A lysine on one strand of the target, a YcgL domain-containing protein from Gammaproteobacteria, lies where both chains of an antibody Fv meet it. In the starting design, aromatic rings rest against this lysine, a glutamine hydrogen-bonds to it and an aspartate pairs with its charge.

Target sequence: MYIFSVTAKTRHDIEGFSKGQEVPFIVYINFKDLYGAEKLCQIFVIKEGFYDVVIEKRKLITEKSLQDQSLVEKDKALQEALKTGYTIQLFSRH

Starting Fv: VH: QVQLVQSGAEVKKPGASVKVSCKASGYTFTDADIHWVRQAPGQGLEWMGYITPSTGRTNYNEKFKGKATMTSDTSASTAYMELSSLRSDDTAVYYCARSVYTQFYLMDYWGQGTTVTVSS VL: DIVMTQSPSTLSASVGDRVTITCKASQSISFFLAWYQQKPGKAPKLLISDASILQSGVPSRFSGSGSGTEFTLTISSLQPDDFATYFCQQAYIEVPTFGQGTKLEIK

In silico complex, binder last:
């Protein structure tokens, strides 16, 4: 599984962000290949109504780490990605 | 062994500029970002931004846009941060720190800090 | 920005005590939590990454736990070298943010 830190511009006004504003968010992709995971990340972010996608950071979660119940049981975003194949977390302005 | 060595302490008057250097060694300089963090006297840590030496890309905390300018010289394995239009509340210790791309925003090695004092 | 709130702000303890410092995030940061130790006049030193991963050369009396919004740093038996200020930091999303710090003082 890969986790990506992403910045993209919103096509529409959303909670805490105006149209065209850069929005930071995190994408979980349950895929073993980095190239494929990055393409899926871009596709899902664009589909959610964003453009000018920049993948800032990437982190591999190994299969061994995913078997660690203490890691997984308290991480809802990770659980959702394991179940559905991906998770997108948007962050509102404070 | 990874090491970040910063330039020495600076004393400035209000309205002046200062440029702090951060020389990296013990790793390939273009394989990681350099972050800048300030600590005002008796205060906590505040992230200012980072530079990606391989591309020259910078990401600033909005609070410091127009105040701080981050650059790097890959041939010298050195990052720089310039502070402009200094005020007394810019008095702080300024740290550079390394962050490898696969660790998100983790700062694993820190420079010794550069004290900037702004007084009239 | 994700606000990181530490408690307590100051902690007085004796050598040999077990201490726990807590850190709360205003939003979930998954497991992307770092702990730093800072001694007076020194740079912060990374102790723990990813909430629980002890850095090389850090004594085994240090441990970290938590995920989501609540995290703890535990020192199982305080040593003289452990009196310092401790910071948590979310390493998850830009803008990376620090807790206000916990000063651990000798009683």
């Amino acid at each position: 599984m890969y986790i990506f830190s992403v910045t993209a511009k919103t096509r529409h006004d959303i909670e805490g962000f105006s149209k065209g504003q850069e929005v930071p968010f995190i994408v979980y992709i349950n895929f073993k290949d980095l190239y494929g995971a990055e393409k899926l990340c871009q596709i899902f972010v664009i589909k959610e109504g964003f453009y000018d996608v920049v993948i800032e950071k990437r982190k591999l979660i190994t299969e061994k780490s995913l078997q660690d119940q203490s890691l997984v049981e308290k991480d809802k975003a990770l659980q959702e990605a394991l179940k559905t194949g991906y998770t997108i977390q948007l962050f509102s302005r404070h | 062994q990874v090491q970040l060595v910063q330039s020495g302490a600076e004393v400035k008057k209000p309205g002046a500029s200062v440029k702090v250097s951060c020389k990296a060694s013990g790793y390939t300089f273009t394989d990681a970002d350099i972050h800048w963090v300030r600590q005002a006297p008796g205060q906590g840590l505040e992230w200012m931004g980072y530079i990606t030496p391989s591309t020259g890309r910078t990401n600033y905390n909005e609070k410091f846009k127009g105040k701080a300018t981050m650059t790097s010289d890959t041939s010298a394995s050195t990052a720089y941060m310039e502070l402009s239009s200094l005020r007394s509340d810019d008095t702080a210790v300024y740290y550079c720190a390394r962050s490898v791309y696969t660790q998100f925003y983790l700062m694993d090695y820190w420079g010794q800090g550069t004290t900037v004092t702004v007084s009239s | 920005d994700i606000v990181m709130t530490q408690s307590p702000s100051t902690l007085s303890a004796s050598v040999g005590d077990r201490v726990t410092i807590t850190c709360k995030a205003s939003q979930s940061i998954s497991f992307f939590l770092a702990w730093y130790q800072q001694k007076p006049g020194k740079a912060p030193k990374l102790l723990i990454s990813d909430a629980s991963i002890l850095q090389s050369g850090v004594p085994s009396r240090f441990s970290g736990s938590g995920s989501g919004t609540e995290f703890t740093l535990t020192i199982s038996s305080l040593q003289p070298d452990d009196f310092a200020t401790y910071f948590c930091q979310q390493a998850y999303i830009e803008v990376p943010t620090f807790g206000q710090g916990t000063k651990l003082e000798i009683k």

That lysine is K59. Target residues carry no prefix, binder residues carry H: for the heavy chain or L: for the light, and numbering is sequential along each chain. The site includes the charged strand from E56 to K59, nonpolar strand residues such as I3, I26 and F91, and a largely helical stretch around L71, D75 and L78. Each mutant is built on the best design so far, the incumbent, and compared with it. However reasonable they look, all structures and binding effects here are computed, and none is measured.

With L:S30L, in CDR-L1, the modelled interface deteriorates. The serine hydrogen-bonds to Y28 and D75, whereas leucine lies against L71 and D75 with no hydroxyl to offer. A backbone hydrogen bond from L:D1 to the target's H94 also disappears. In this setting, the added packing apparently does not repay the lost polar contacts.

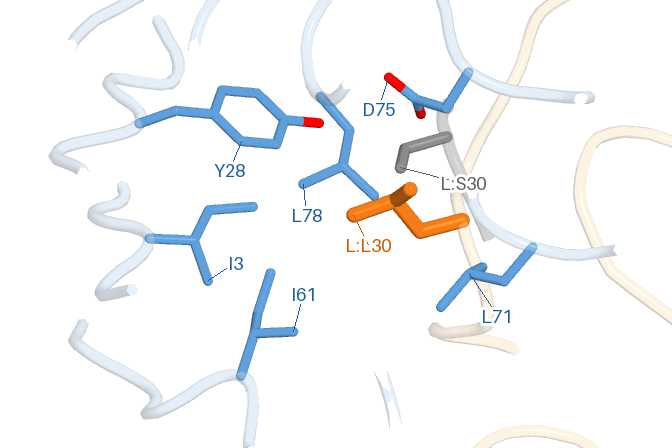
L:S30L beside Y28, L71 and D75, with the old side chain gray, the new one orange and target residues blue. These views use one predicted model apiece and draw its polar contacts as dashes; the text goes by what most predictions agree on, which may be fewer bonds.

L:F31W changes the next residue in the loop, and the modelled interface deteriorates. Phenylalanine sits among I3, K59, I61 and L71, bridging the strands and the helix. Tryptophan has no reliably predicted placement, so the idea that its larger ring crowds this space is only an inference.

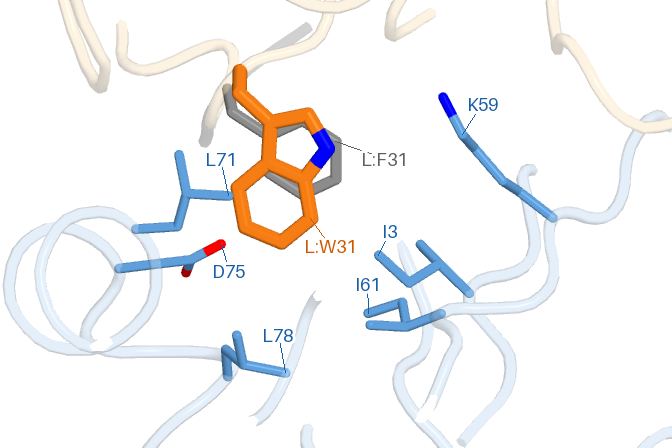
L:F31W among target residues I3, K59, I61 and L71.

L:Y92D, in CDR-L3, makes the modelled interface deteriorate sharply. Tyrosine lays its ring against I26 and F91 while hydrogen-bonding to Y28 and Q89. The mutant's geometry is uncertain, but aspartate is probably too short to do the same work, and it would bring a charge close to nonpolar surface.

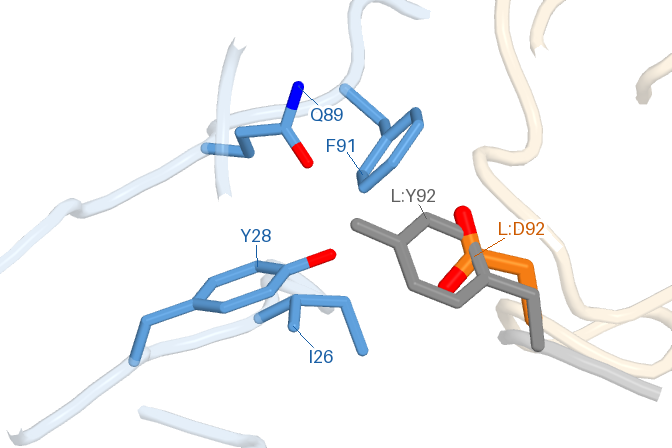
L:Y92D laid onto the incumbent's pose, with I26, Y28, Q89 and F91.

L:Y92N puts a neutral amide at the same position, and the modelled interface again deteriorates greatly. No dependable pose emerges. Since asparagine is uncharged, charge alone is unlikely to explain the aspartate result. What both lack is the reach and ring surface that tyrosine presents to I26 and F91.

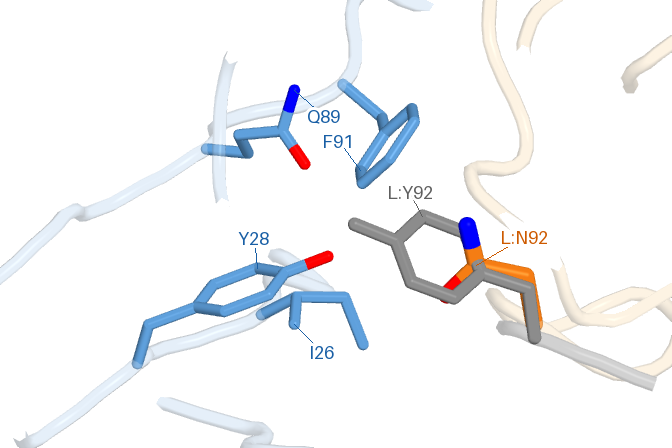
L:Y92N superimposed on the incumbent's pose, near I26, Y28, Q89 and F91.

The modelled interface under H:R57T, a change in CDR-H2, deteriorates severely. Arginine forms a salt bridge with E56, which a short, neutral threonine cannot reproduce. The mutant cannot be placed with confidence, but the result suggests that this acidic spot needs a long, positive partner.

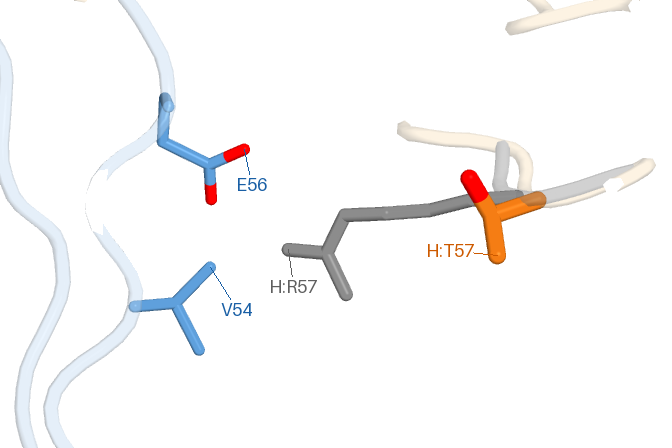
H:R57T laid onto the incumbent's pose, beside V54 and E56.

H:F104S/L:F32V/L:Y92K replaces three aromatic residues together, and the modelled interface deteriorates steeply. In the incumbent, H:F104 of CDR-H3 spans I3 to S5 and K57 to K59, L:F32 touches I3 and K59, and L:Y92 covers I26 and F91. The new side chains have no trustworthy positions. Blame cannot be divided, although replacing L:Y92 has already proved costly on its own.

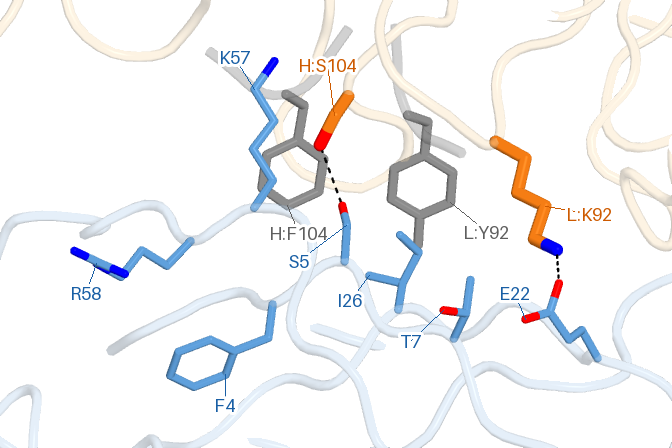
H:F104S and L:Y92K with target residues including F4, S5, I26, K57 and R58.

With L:F32L, in CDR-L1, the modelled interface improves. Leucine keeps the contact with K59 and gives up the one with I3. Framework residue L:S67 now rests against L71 and hydrogen-bonds to its backbone, while L:D1 and L:Q27 lose their hydrogen bonds to the target's H94, and L:S30 loses its bond to Y28. The smaller side chain may let the light chain settle toward the helix, though these mixed gains and losses do not clearly explain the result. This mutant becomes the incumbent.

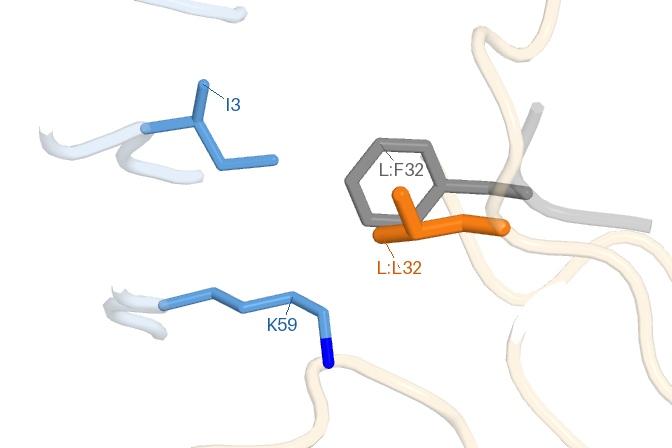
L:F32L next to target residues I3 and K59.

L:L32W enlarges that same side chain, and the modelled interface deteriorates markedly. Leucine's contact with K59 gives way to an unresolved arrangement. Leucine ranks above phenylalanine and far above tryptophan, which is consistent with limited room beside the lysine.

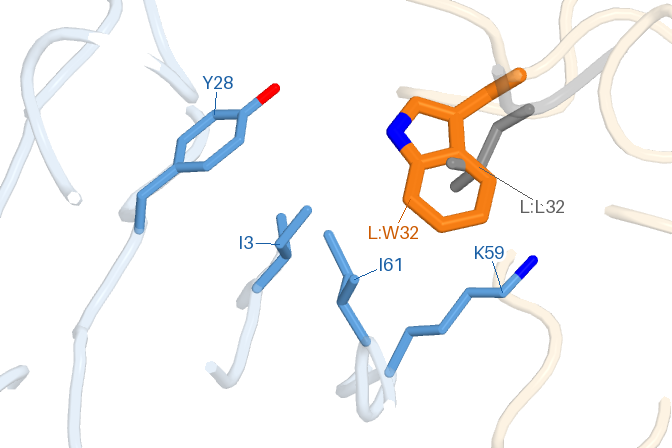
L:L32W with I3, Y28, K59 and I61.

For H:N59D/H:Y105H/L:D50Y, the modelled interface deteriorates heavily. Beforehand, H:N59 only grazes E56, H:Y105 hydrogen-bonds to S5 and lies against S5 and K57, and L:D50 forms a salt bridge with K59. The prediction does not settle on a pose for the mutant. An acid placed near E56, a shorter ring at S5 and the loss of K59's charge partner are all plausible costs, but none is isolated.

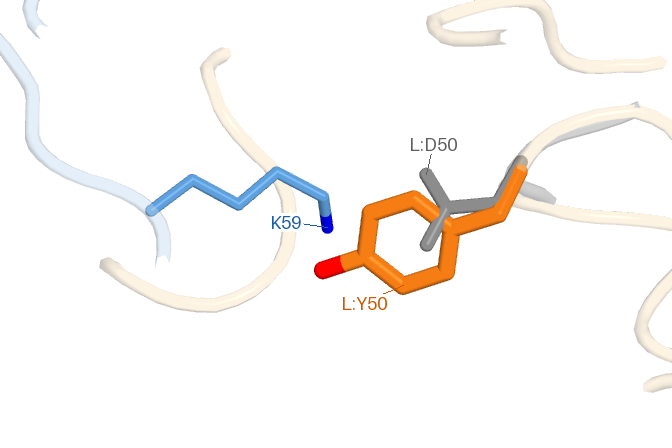
L:D50Y laid onto the incumbent's pose, beside the target's K59.

L:S30L is tried again, now alongside L:L32, and the modelled interface holds about level. Serine in this incumbent bonds only to D75, and leucine exchanges that for packing against L71, D75 and L78. L:S28 picks up a hydrogen bond to D75, H:F104 reaches I26 and L:D1 touches the target's H94, but L:S67 loses its bond to the L71 backbone. The change may cost less here because the serine's bond to Y28 is already gone. It is not carried forward.

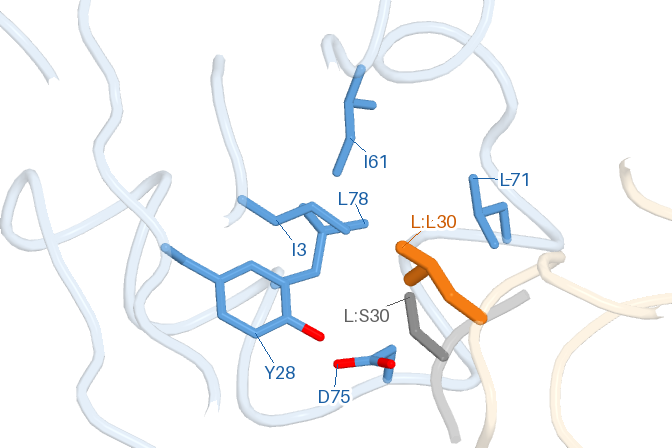
L:S30L with target residues Y28, L71, D75 and L78.

H:F104L swaps a ring for a branched side chain in CDR-H3, and the modelled interface improves. Leucine lets go of I3, F4 and S5 but stays against K57, R58 and K59, and its backbone now hydrogen-bonds to K57 and to the backbone of R58. Nearby, H:Y50 gains packing with K57, H:R57 with E56 and H:T102 with R58. A less bulky residue seems to let the heavy chain lie closer along the charged strand. The incumbent now carries L:F32L/H:F104L.

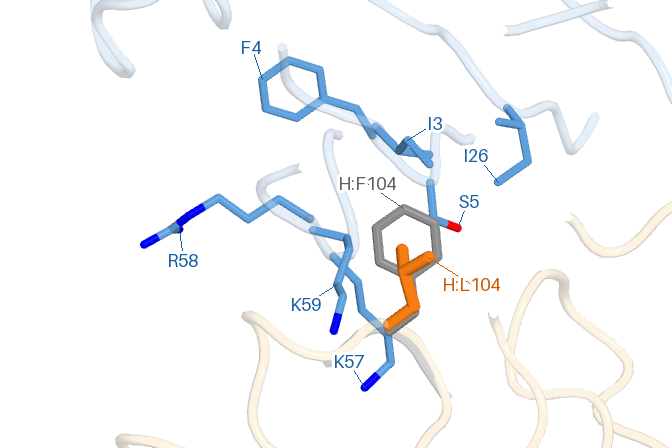
H:F104L with I3, F4, S5, K57, R58 and K59.

When H:L104Y follows, the modelled interface deteriorates sharply. Tyrosine recovers the contacts with I3, F4 and S5 and keeps the backbone bonds, so its own contacts do not explain the drop. Elsewhere, H:Y50 gains a bond to the E56 backbone and H:Y101 touches the target's L34. However, H:Y101 loses its backbone pairing with R58, and H:R57 loses both a salt bridge to E22 and its packing against E56. Fitting the ring may come at the expense of these neighbours.

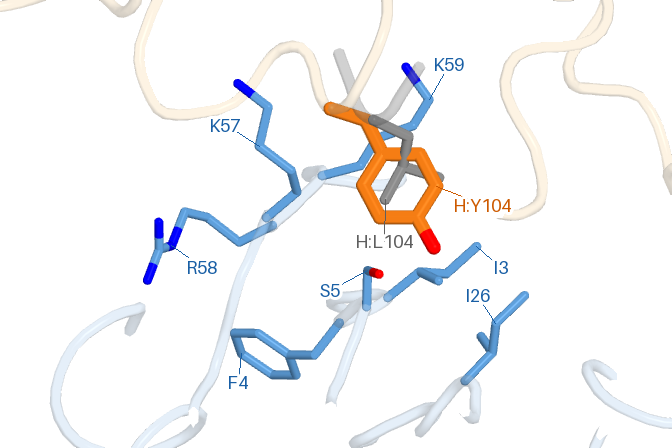
H:L104Y among I3, F4, S5, K57, R58 and K59.

H:Q103W/L:S28Y/L:L32Y introduces three aromatic side chains, and the modelled interface deteriorates greatly. H:Q103 pairs with the R58 backbone and both touches and hydrogen-bonds to K59, L:L32 also rests on K59, and L:S28 just brushes K74. No reliable structure results. Crowding around K59 would fit the earlier preference for leucine at L:32, but the effects cannot be separated.

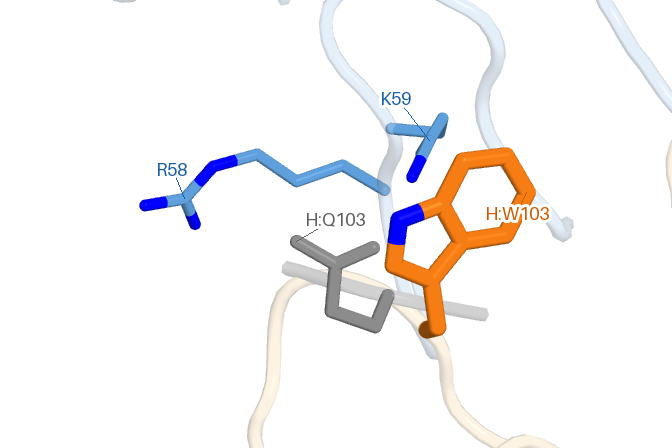
H:Q103W superimposed on the incumbent's pose, with R58 and K59.

With H:D33Q, in CDR-H1, the modelled interface deteriorates by a wide margin. Aspartate forms a salt bridge with K57, while glutamine is longer, uncharged and of uncertain placement. The likely lesson is that polarity alone does not substitute for a negative charge opposite this lysine.

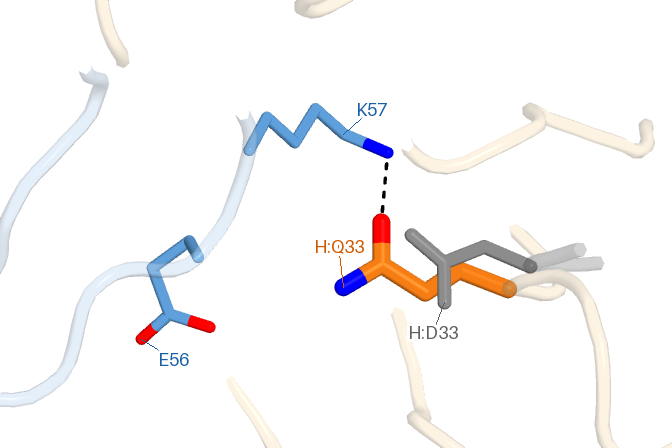
H:D33Q beside target residues E56 and K57.

H:S99R, at the base of CDR-H3, causes the modelled interface to deteriorate severely. The small serine hydrogen-bonds to K57. Arginine finds no well-defined position, and would presumably bring both bulk and a repelling charge to a lysine already surrounded by H:D33, H:Y50 and H:Y105.

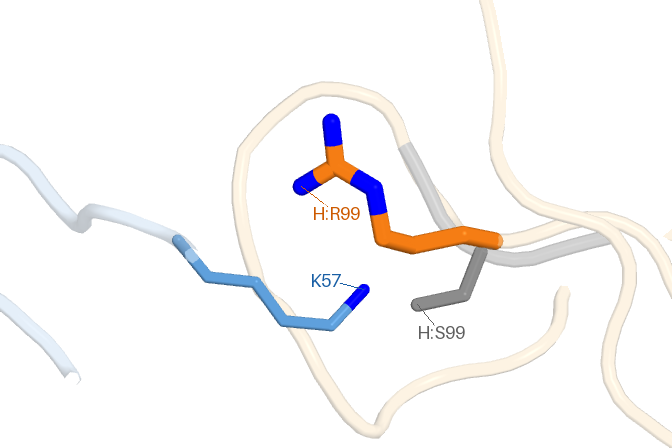
H:S99R laid onto the incumbent's pose, next to K57.

In H:L104A/L:S28N/L:Y92W, the modelled interface deteriorates substantially. Alanine keeps the backbone pairing with R58 but loses leucine's packing along K57 to K59 and its bond to K57. Asparagine, like serine, hardly reaches K74. Tryptophan adds I3 to the tyrosine's contacts with I26 and Y28, but forfeits the hydrogen bonds to Y28 and Q89. The Fv also shifts, and H:R57 loses its salt bridge to E22 and its packing against V54 and E56. Either H:L104A or L:Y92W could be responsible, or both.

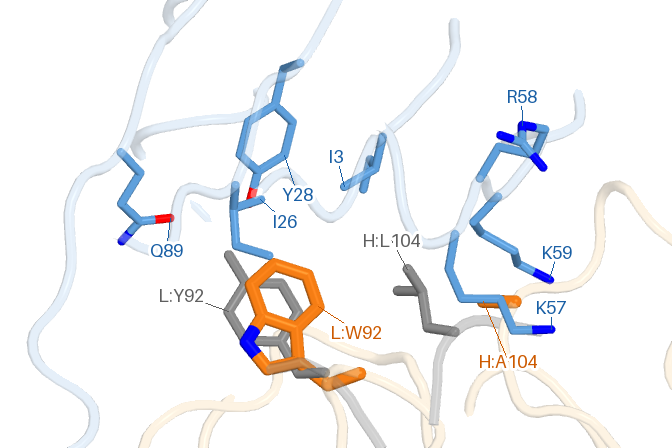
L:Y92W and H:L104A with I3, I26, Y28, K57, R58, K59 and Q89.

With H:N59K/L:S30L/L:E94I, the modelled interface improves. Where asparagine only skims E56, H:K59 forms salt bridges with E22 and E56 and a hydrogen bond to T7. L:L30 nestles against Y28, L71, D75 and L78, while L:S28 takes over the hydrogen bond to D75. L:I94 makes glancing contact with P24, replacing a glutamate that has no consistent partner. L:S67 gains a bond to K74, and L:F31 leaves I61. The new lysine is an attractive explanation, since L:S30L alone gives no gain on earlier incumbents, but no mutant isolates it. All three changes enter the incumbent.

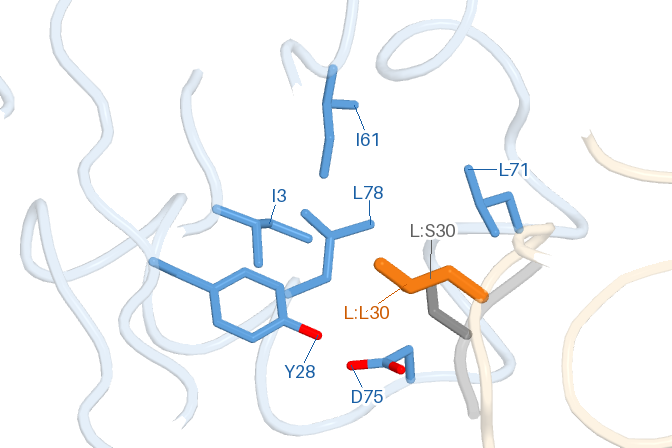
L:S30L among Y28, I61, L71, D75 and L78.

H:V100T, in CDR-H3, leaves the modelled interface essentially unchanged. Valine has no persistent contact with the target, and the similarly shaped threonine only brushes K57, so its hydroxyl appears to have little to do. The incumbent keeps valine.

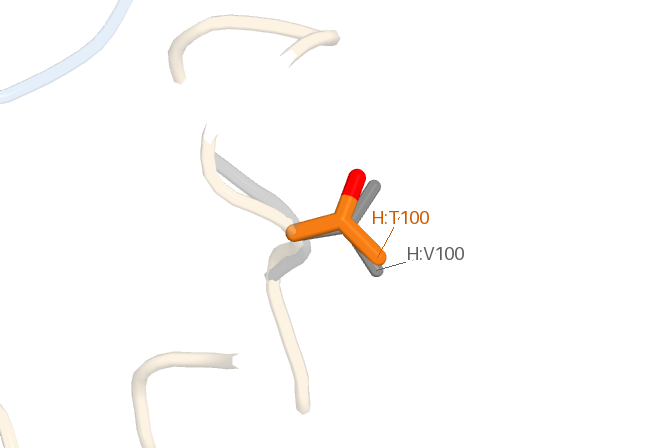
H:V100T, with no target residue near enough to be drawn.

The best design overall is therefore H:N59K/H:F104L/L:S30L/L:F32L/L:E94I. Its modelled interface improves greatly on that of the start and is predicted with confidence.

Final Fv: VH: QVQLVQSGAEVKKPGASVKVSCKASGYTFTDADIHWVRQAPGQGLEWMGYITPSTGRTKYNEKFKGKATMTSDTSASTAYMELSSLRSDDTAVYYCARSVYTQLYLMDYWGQGTTVTVSS VL: DIVMTQSPSTLSASVGDRVTITCKASQSILFLLAWYQQKPGKAPKLLISDASILQSGVPSRFSGSGSGTEFTLTISSLQPDDFATYFCQQAYIIVPTFGQGTKLEIK

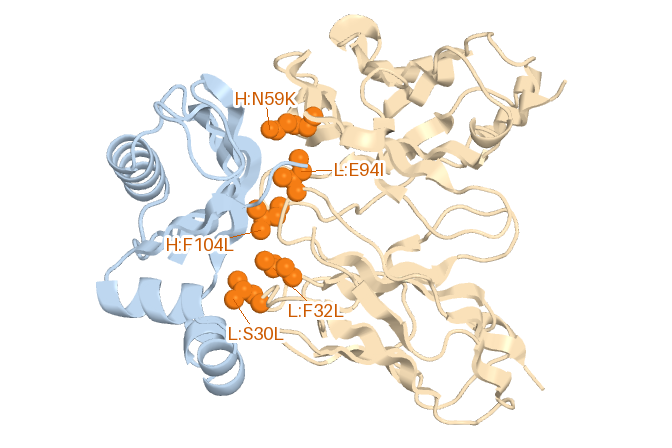
The whole final complex, with the target pale blue, the binder pale orange and side chains that differ from the start as orange spheres.

Against this target, the predictions favor a binder that matches the charges along E56 to K59. K57 takes an acid at H:33 and a small polar residue at H:99, with H:Y50 and H:Y105 alongside. E22 and E56 take long positive side chains: arginine at H:57, joined in the best design by lysine at H:59. The target's K59 is met by L:D50 and H:Q103, although these, like H:59 and H:105, are varied only in combinations.

For packing, the predictions favor leucine over the aromatics tried at H:104 and L:32, with the CDR-H3 backbone paired to R58. Rings are preferred elsewhere: phenylalanine at L:31 between K59 and L71, and tyrosine at L:92, which covers I26 while bonding to Y28 and Q89. Leucine at L:30 can cover the helical patch, but its value depends on the rest of the design. The changes to avoid are tryptophan at L:31 or L:32, tyrosine at H:104, a short polar residue at L:92, a bulky positive residue beside K57, and removal of the charge at H:33 or H:57.